User: The target is a DUF2188 domain-containing protein from Streptomyces.

Target sequence: MNPTMLDSGMVRRKKEKKRPPWGIPKGIVLLATPEGWRTSVLTESGMLCGRLDVPTNTDPQEARSAAAVMVMELARDFHDTHVEVSWEPPQEPWSWTAQVTLAAESDSPSPDAEG

Starting binder sequence: QNIRPMPIKNGGGEYELEFVTMEGMEILRKDPGVLREMRKMAEKDPELAEILELFLAIIKFLERNWVKKNQ

Predicted structure:
Amino acid sequence: MNPTMLDSGMVRRKKEKKRPPWGIPKGIVLLATPEGWRTSVLTESGMLCGRLDVPTNTDPQEARSAAAVMVMELARDFHDTHVEVSWEPPQEPWSWTAQVTLAAESDSPSPDAEG
Amino acid sequence: QNIRPMPIKNGGGEYELEFVTMEGMEILRKDPGVLREMRKMAEKDPELAEILELFLAIIKFLERNWVKKNQ
């Protein structure tokens, strides 16, 4: 429904563009801790931080995939933007970082040449 | 000038994220006294310690990216 805007006039005027307060994602940090997987997402306007929705014992590669999916969904759902995630080589065994960049719209179906 | 976390709910509702504004991040990055006080508090508060670790990691990531942009 239309709950949100405390100042009643804002929600309807947002039709000009969708601008969530945090901006487009630019980077990801992922930490393995004894309490679970924690993540922070650098954005144009600050950072988002919290827990990644995976079991605590999730393999690091799966955790990175889940974090990338989360960030791609945030960009798509809140910014209408398609992004790609590029993980950097880890510097510590419990910490990973990634760069997030805008993806070109995919106009290529699959690969090239099938035949 | 204050740090203002803002919770985010996504469609799945499974992960809870809080938003820290760029102003809040700059206060922590520029003011070593504030960071030192947060480290002291984190010694007694595991949740704050985890948030501080996330913050320090994102700052290292920013330094890599922003230094390159300024060069």

Reply: All structures and binding outcomes here are computed predictions, with no experiment behind them.

User: With the starting binder as the reference, what does its mutation F61Y do?

Reply: F61, in the binder's third helix, rests against target G27, L42, E88, T97, A98 and Q99. The variant is predicted to bind worse, and it cannot be placed reliably on the target. The added hydroxyl may be awkward to accommodate in this setting.

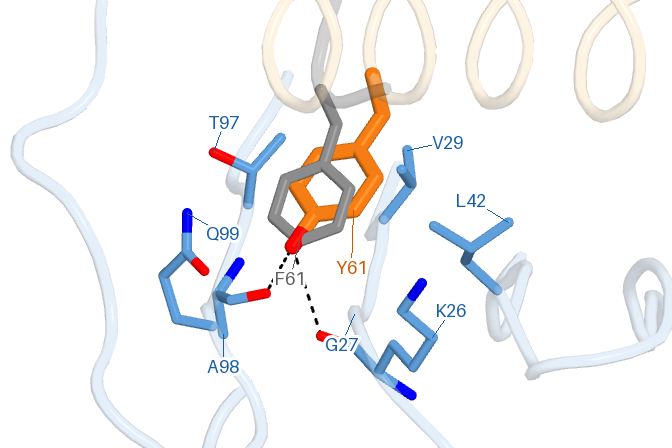
F61Y is shown near target L42, T97 and Q99, with the old side chain gray, the new one orange and target residues blue. Only one of the repeated predictions is pictured each time, with dashes for its possible hydrogen bonds; some don't hold up in repeat predictions, and the text doesn't count them.

User: What if F61Y comes paired, as F19M/F61Y?

Reply: F19, in the binder's second strand, touches target P21, W22 and the stretch from S45 to L48. Predicted affinity is about unchanged, so the reference stays. Binder M19 keeps target P21, W22, S45 and L48, while binder Y61 keeps target E88, T97 and Q99. Binder E50 gains a salt bridge to target R51, and binder I51 and L54 reach target C49. These additions may offset the tyrosine's cost.

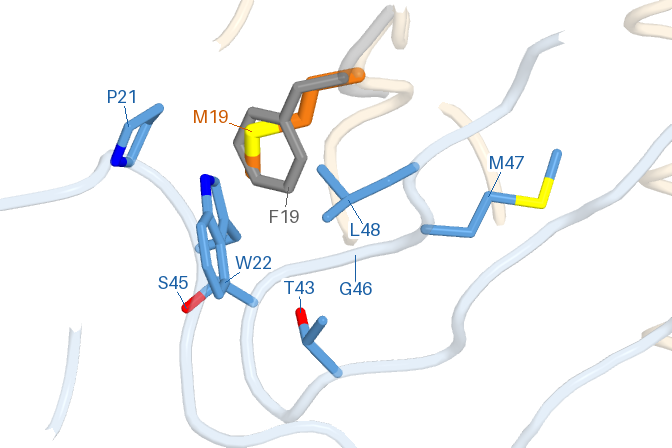
F19M is shown with target P21, W22 and S45 to L48.

User: How does L54T fare?

Reply: L54, in the binder's third helix, lies across target strand residues L31, R38, T39 and S40. Predicted affinity falls, and no dependable binding arrangement emerges. Threonine is shorter and more polar, so it probably covers this surface less well.

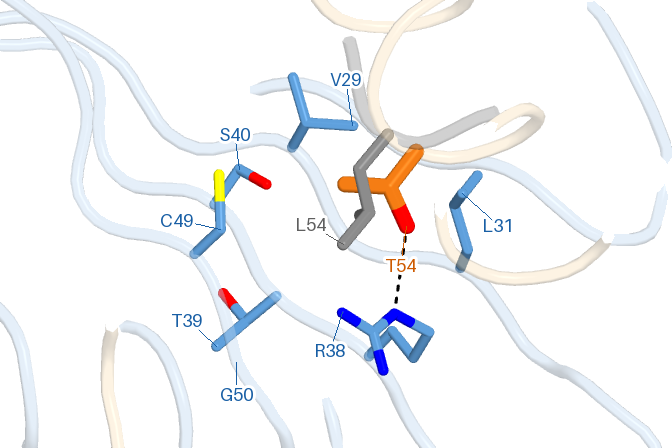
L54T is shown among target L31, R38, T39 and S40.

User: And E50H, a turn earlier in that helix?

Reply: Binder E50 lies against target R38 and forms a salt bridge with it. The variant is predicted to bind about as well as the reference and is not kept. Its placement is uncertain, so contacts cannot explain why losing the charge is tolerated.

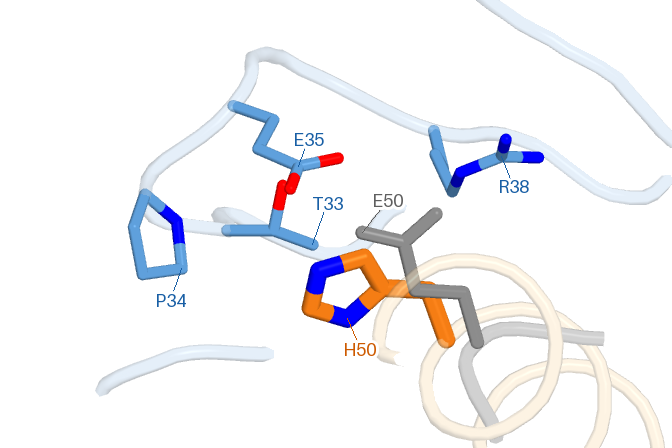
E50H is shown beside target T33, P34, E35 and R38.

User: What happens with L17G/L54E?

Reply: L17, in the binder's second strand, covers target L48, C49 and G50, while binder L54 sits on the patch around target L31. The pair is predicted to destabilize the complex, leaving its geometry unresolved. Glycine removes a side chain and glutamate puts charge on a partly nonpolar surface. Either could be responsible.

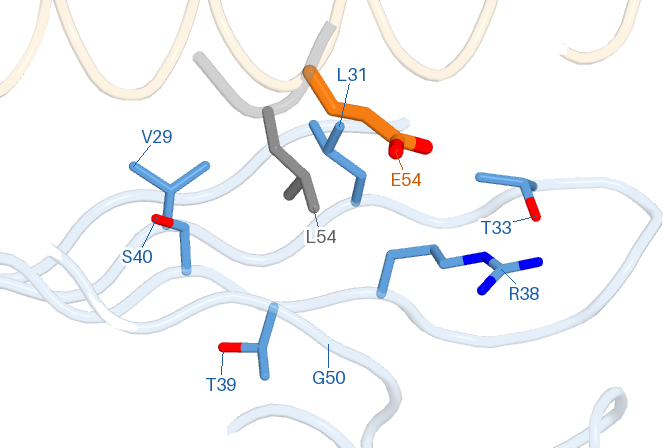
L54E is shown near target L31, R38 and S40, with the variant laid onto the reference pose.

User: What about I8M?

Reply: I8, in the binder's first strand, touches target W22 and L48. Predicted affinity holds roughly level, and the reference stays. Methionine may be an adequate hydrophobic substitute, though there is no trustworthy pose to show how it sits.

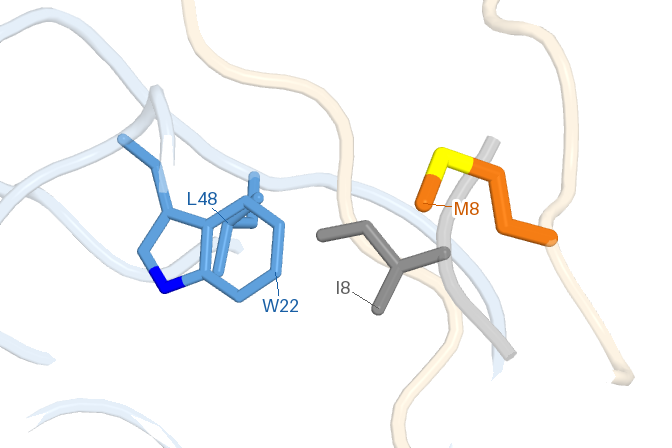
I8M is shown with target W22 and L48, with the variant overlaid on the reference pose.

User: What do the two tyrosines of M25Y/R64Y do?

Reply: M25, in the binder's first helix, meets target G46 and M47, and binder R64 forms a salt bridge with target E88. The combination is expected to reduce affinity, and its position on the target is unclear. Crowding at binder position 25 and loss of the charge pair are both plausible causes.

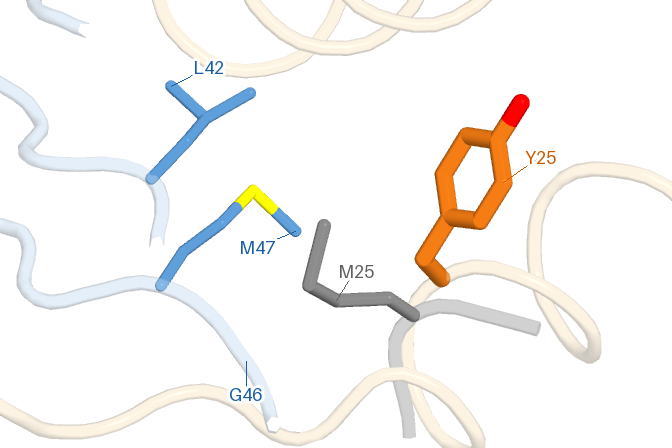
M25Y is shown beside target L42, G46 and M47.

User: How about reversing a charge with K9E?

Reply: K9, in the binder's first strand, only grazes target F78. Predicted binding is much the same, so the mutation is left behind. Binder E9 makes no lasting target contact, although binder Y15 gains one with target L74. Position 9 seems too peripheral for its charge to matter much.

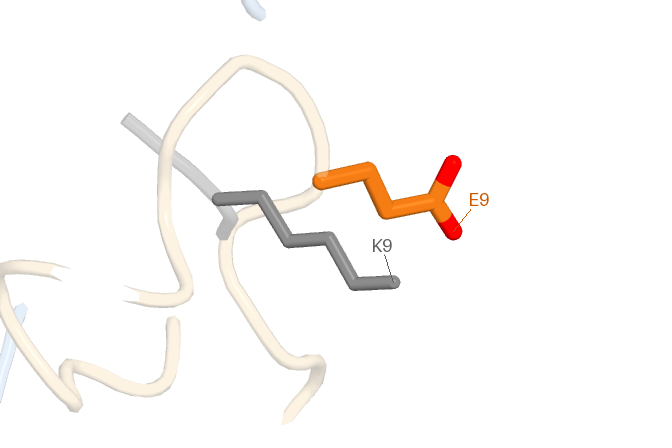
K9E is shown with the reference binder laid onto the variant's pose and no target residue near enough to draw.

User: What comes of M25S/I58L?

Reply: Binder M25 touches target G46 and M47, and I58, in the binder's third helix, nestles among target V29, L42 and M47. This variant is predicted to bind worse and has no well-defined pose. Serine offers less nonpolar surface and leucine branches differently, so packing around target M47 may suffer from either side.

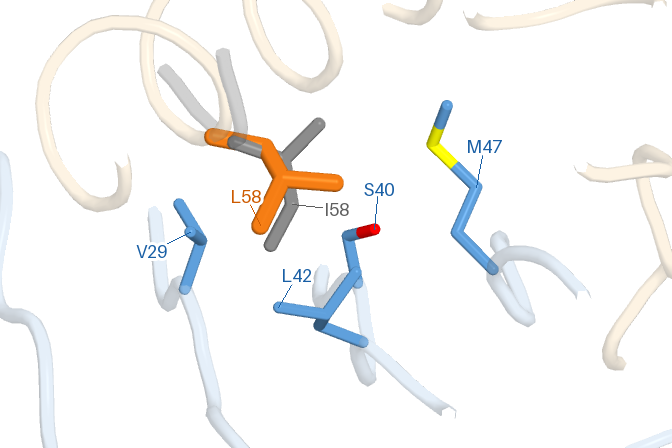
I58L is shown among target V29, S40, L42 and M47.

User: And E18L?

Reply: E18, in the binder's second strand, shares a backbone hydrogen bond with target C49. Predicted affinity rises, and this variant becomes the reference. Binder L18 keeps that bond, and binder M6 gains contact with target L48. Leucine may favor the strand pairing more than glutamate does, but its own contacts do not explain the gain.

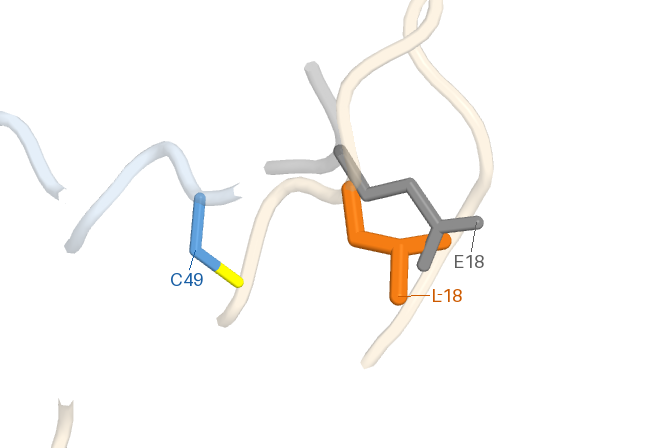
E18L is shown next to target C49.

User: With E18L in place, what does E53Q do?

Reply: E53, in the binder's third helix, just brushes target L31. No real change in affinity is expected, and the reference stands. Binder Q53 settles against target L31, while binder F61 loses contact with target E88, perhaps an even trade.

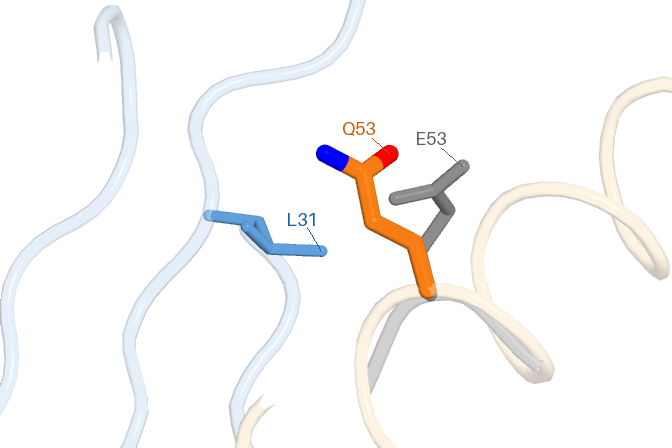
E53Q is shown next to target L31.

User: What about I8V?

Reply: In this reference, binder I8 touches target W22, L74 and F78. The variant is predicted to bind comparably and is not carried forward. Valine keeps both target aromatic residues but no longer reaches L74, which suggests that contact is dispensable.

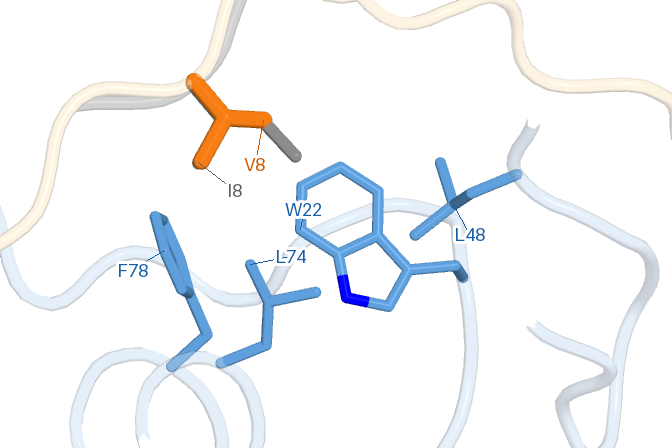
I8V is shown among target W22, L48, L74 and F78.

User: And R4K?

Reply: R4, in the binder's first strand, makes only glancing contact with target P21. The predicted stability of the complex hardly moves, so the arginine stays. Binder K4 has no consistent target partner, as suits a position at the rim. A salt bridge appears between binder E47 and target R38 without evident benefit.

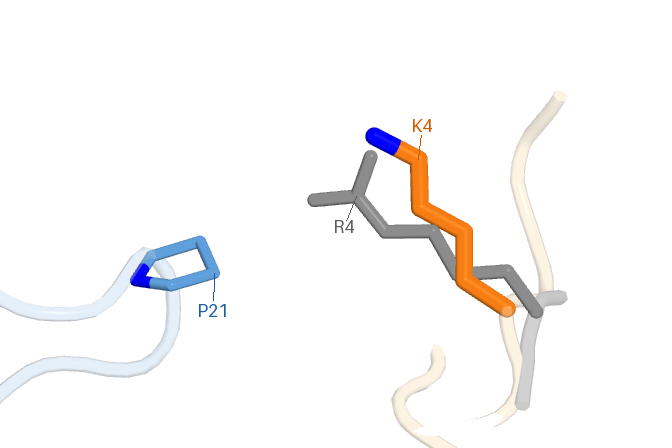
R4K is shown near target P21.

User: How does L54Y/I58Y compare?

Reply: Binder L54 covers target L31, R38, T39 and S40, and binder I58 meets target V29, S40, L42 and M47. Predicted affinity falls. Binder Y54 adds contacts with target M47 and C49 and a hydrogen bond to the backbone of target G50. However, binder Y58 loses target V29 and S40, and binder L62 comes off target L42. Two large rings may keep the helix from seating closely, despite the added contacts.

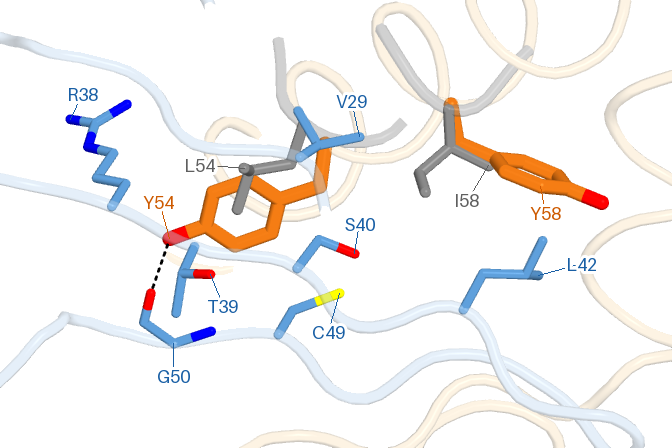
L54Y/I58Y is shown with target V29, R38, S40, L42, C49 and G50.

User: What does F19R do?

Reply: Binder F19 sits between target P21 and W22 and the target segment from S45 to L48. The mutation is expected to reduce affinity, and no reliable pose is found. Methionine is tolerated here alongside F61Y, so the site probably needs nonpolar character more than a ring, and charged arginine suits it poorly.

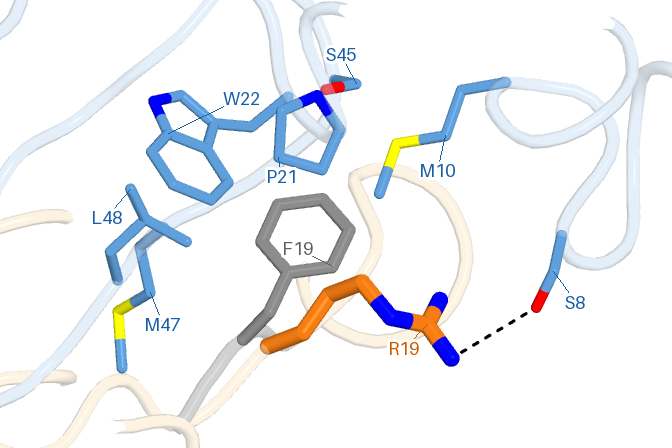
F19R is shown near target P21, W22, S45, M47 and L48.

User: What about L17F/F55M?

Reply: Binder L17 lies over target L48, C49 and G50, and F55, in the binder's third helix, touches target M47. The pair is predicted to stabilize the complex, and both mutations join E18L in the reference. Binder F17 keeps the leucine's partners and extends to target M70, while binder M55 still meets target M47. Binder N10 gains a hydrogen bond to target D77, though binder I8 loses target L74 and binder I58 loses target S40. The ring may help by bridging the target's strand and helix, but neither mutation is tested alone.

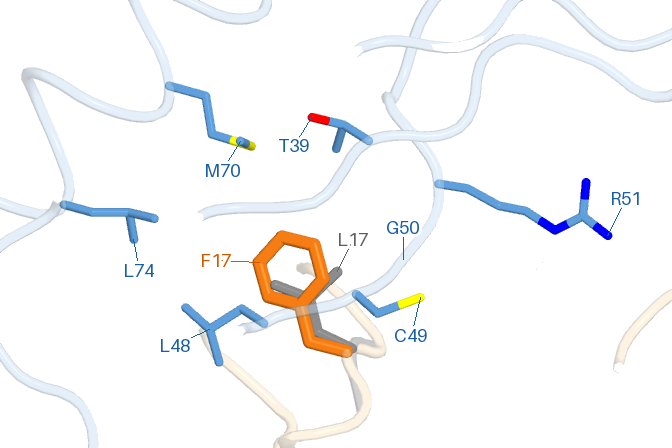
L17F is shown with target L48, C49, G50, M70 and L74.

User: On that background, what does I58T do?

Reply: Binder I58 now contacts target V29, L42 and M47. The mutation is expected to enhance affinity greatly, and the variant becomes the reference. Binder T58 keeps those partners and forms a hydrogen bond with target S40. Threonine is branched like isoleucine but smaller, and its hydroxyl probably suits a serine set among nonpolar residues.

Other contacts shift too. Binder M25 reaches target L42, and binder E50 meets target E35 and hydrogen bonds to its backbone. Binder I51, A57 and F61 lose target C49, V29 and E88, respectively, so some of the gain may come from the helix reseating.

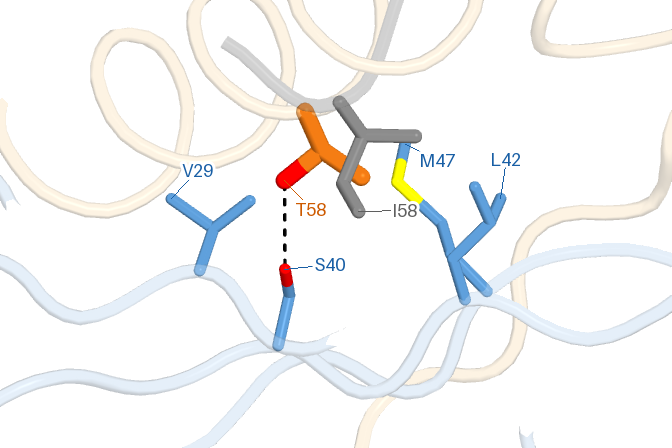
I58T is shown among target V29, S40, L42 and M47.

User: What happens with I8M/N10R?

Reply: Binder I8 touches target W22, L48 and F78, and binder N10, on the same strand, hydrogen bonds to target D77. The variant is predicted to bind worse, so the reference stays. Binder M8 trades target L48 for L74. Binder R10 leaves target D77 to touch M70 and form a salt bridge with E73. Binder Y15 moves from target M70 to D53, and binder F61 loses target L42. Since I8M alone is neutral in the starting binder, N10R is the likelier cause, though the backgrounds differ.

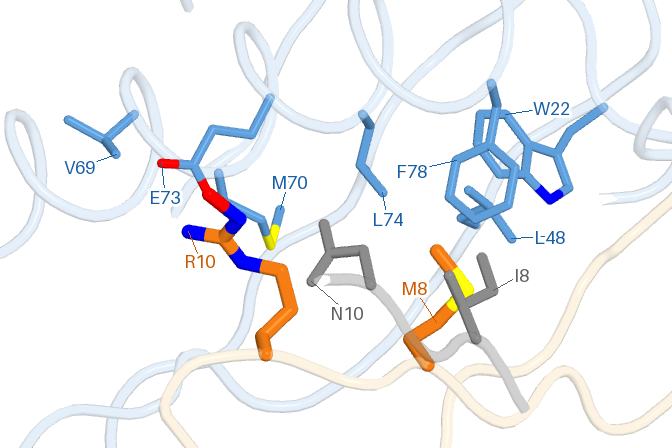
I8M/N10R is shown with target W22, L48, M70, E73, L74 and F78.

User: Which design is best overall?

Reply: It is L17F/E18L/F55M/I58T, which is predicted to bind far better than the starting binder and has a confidently modelled interface.

Final sequence: QNIRPMPIKNGGGEYEFLFVTMEGMEILRKDPGVLREMRKMAEKDPELAEILELMLATIKFLERNWVKKNQ

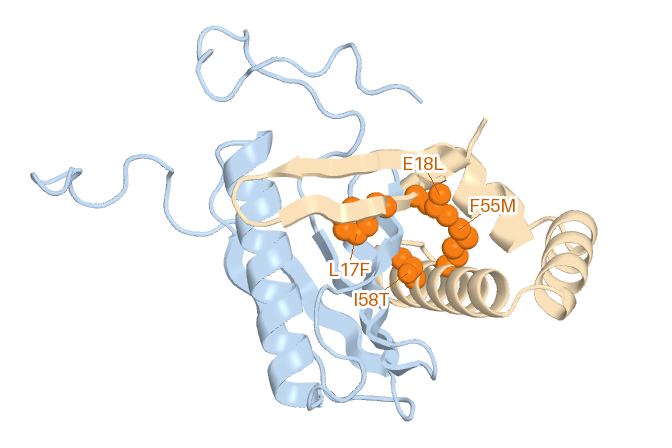
The whole complex is shown with the target pale blue, the binder pale orange and the side chains of L17F/E18L/F55M/I58T as orange spheres.

User: What does this target want from a binder?

Reply: The predictions favor a strand that pairs with the target's own, through backbone hydrogen bonds from binder positions 18 and 20 to target C49 and M47, with leucine preferred over glutamate at 18. Large nonpolar side chains flank the pairing: binder F17 reaches target M70, and binder F19 covers target P21 and W22. On the neighboring binder strand, position 8 accepts isoleucine, valine or methionine, and N10 supplies a polar partner for target D77.

They also favor a helix lying closely across the target's strands. Binder L54 covers target L31, and binder F61 lies against target L42 and T97. The clearest preference is for threonine at binder position 58, where it can both pack and hydrogen bond to target S40. Binder M25, M55 and L62 add nonpolar cover around target M47 and L42, and binder R64 pairs with target E88.

The predictions argue against arginine at binder position 19, threonine at 54 and tyrosine alone at 61. They also disfavor L17G/L54E, M25Y/R64Y, M25S/I58L, L54Y/I58Y and I8M/N10R, although only as pairs. Overall, they favor keeping the nonpolar contacts filled without crowding the helix, and placing a polar group among them only where the target offers it a partner.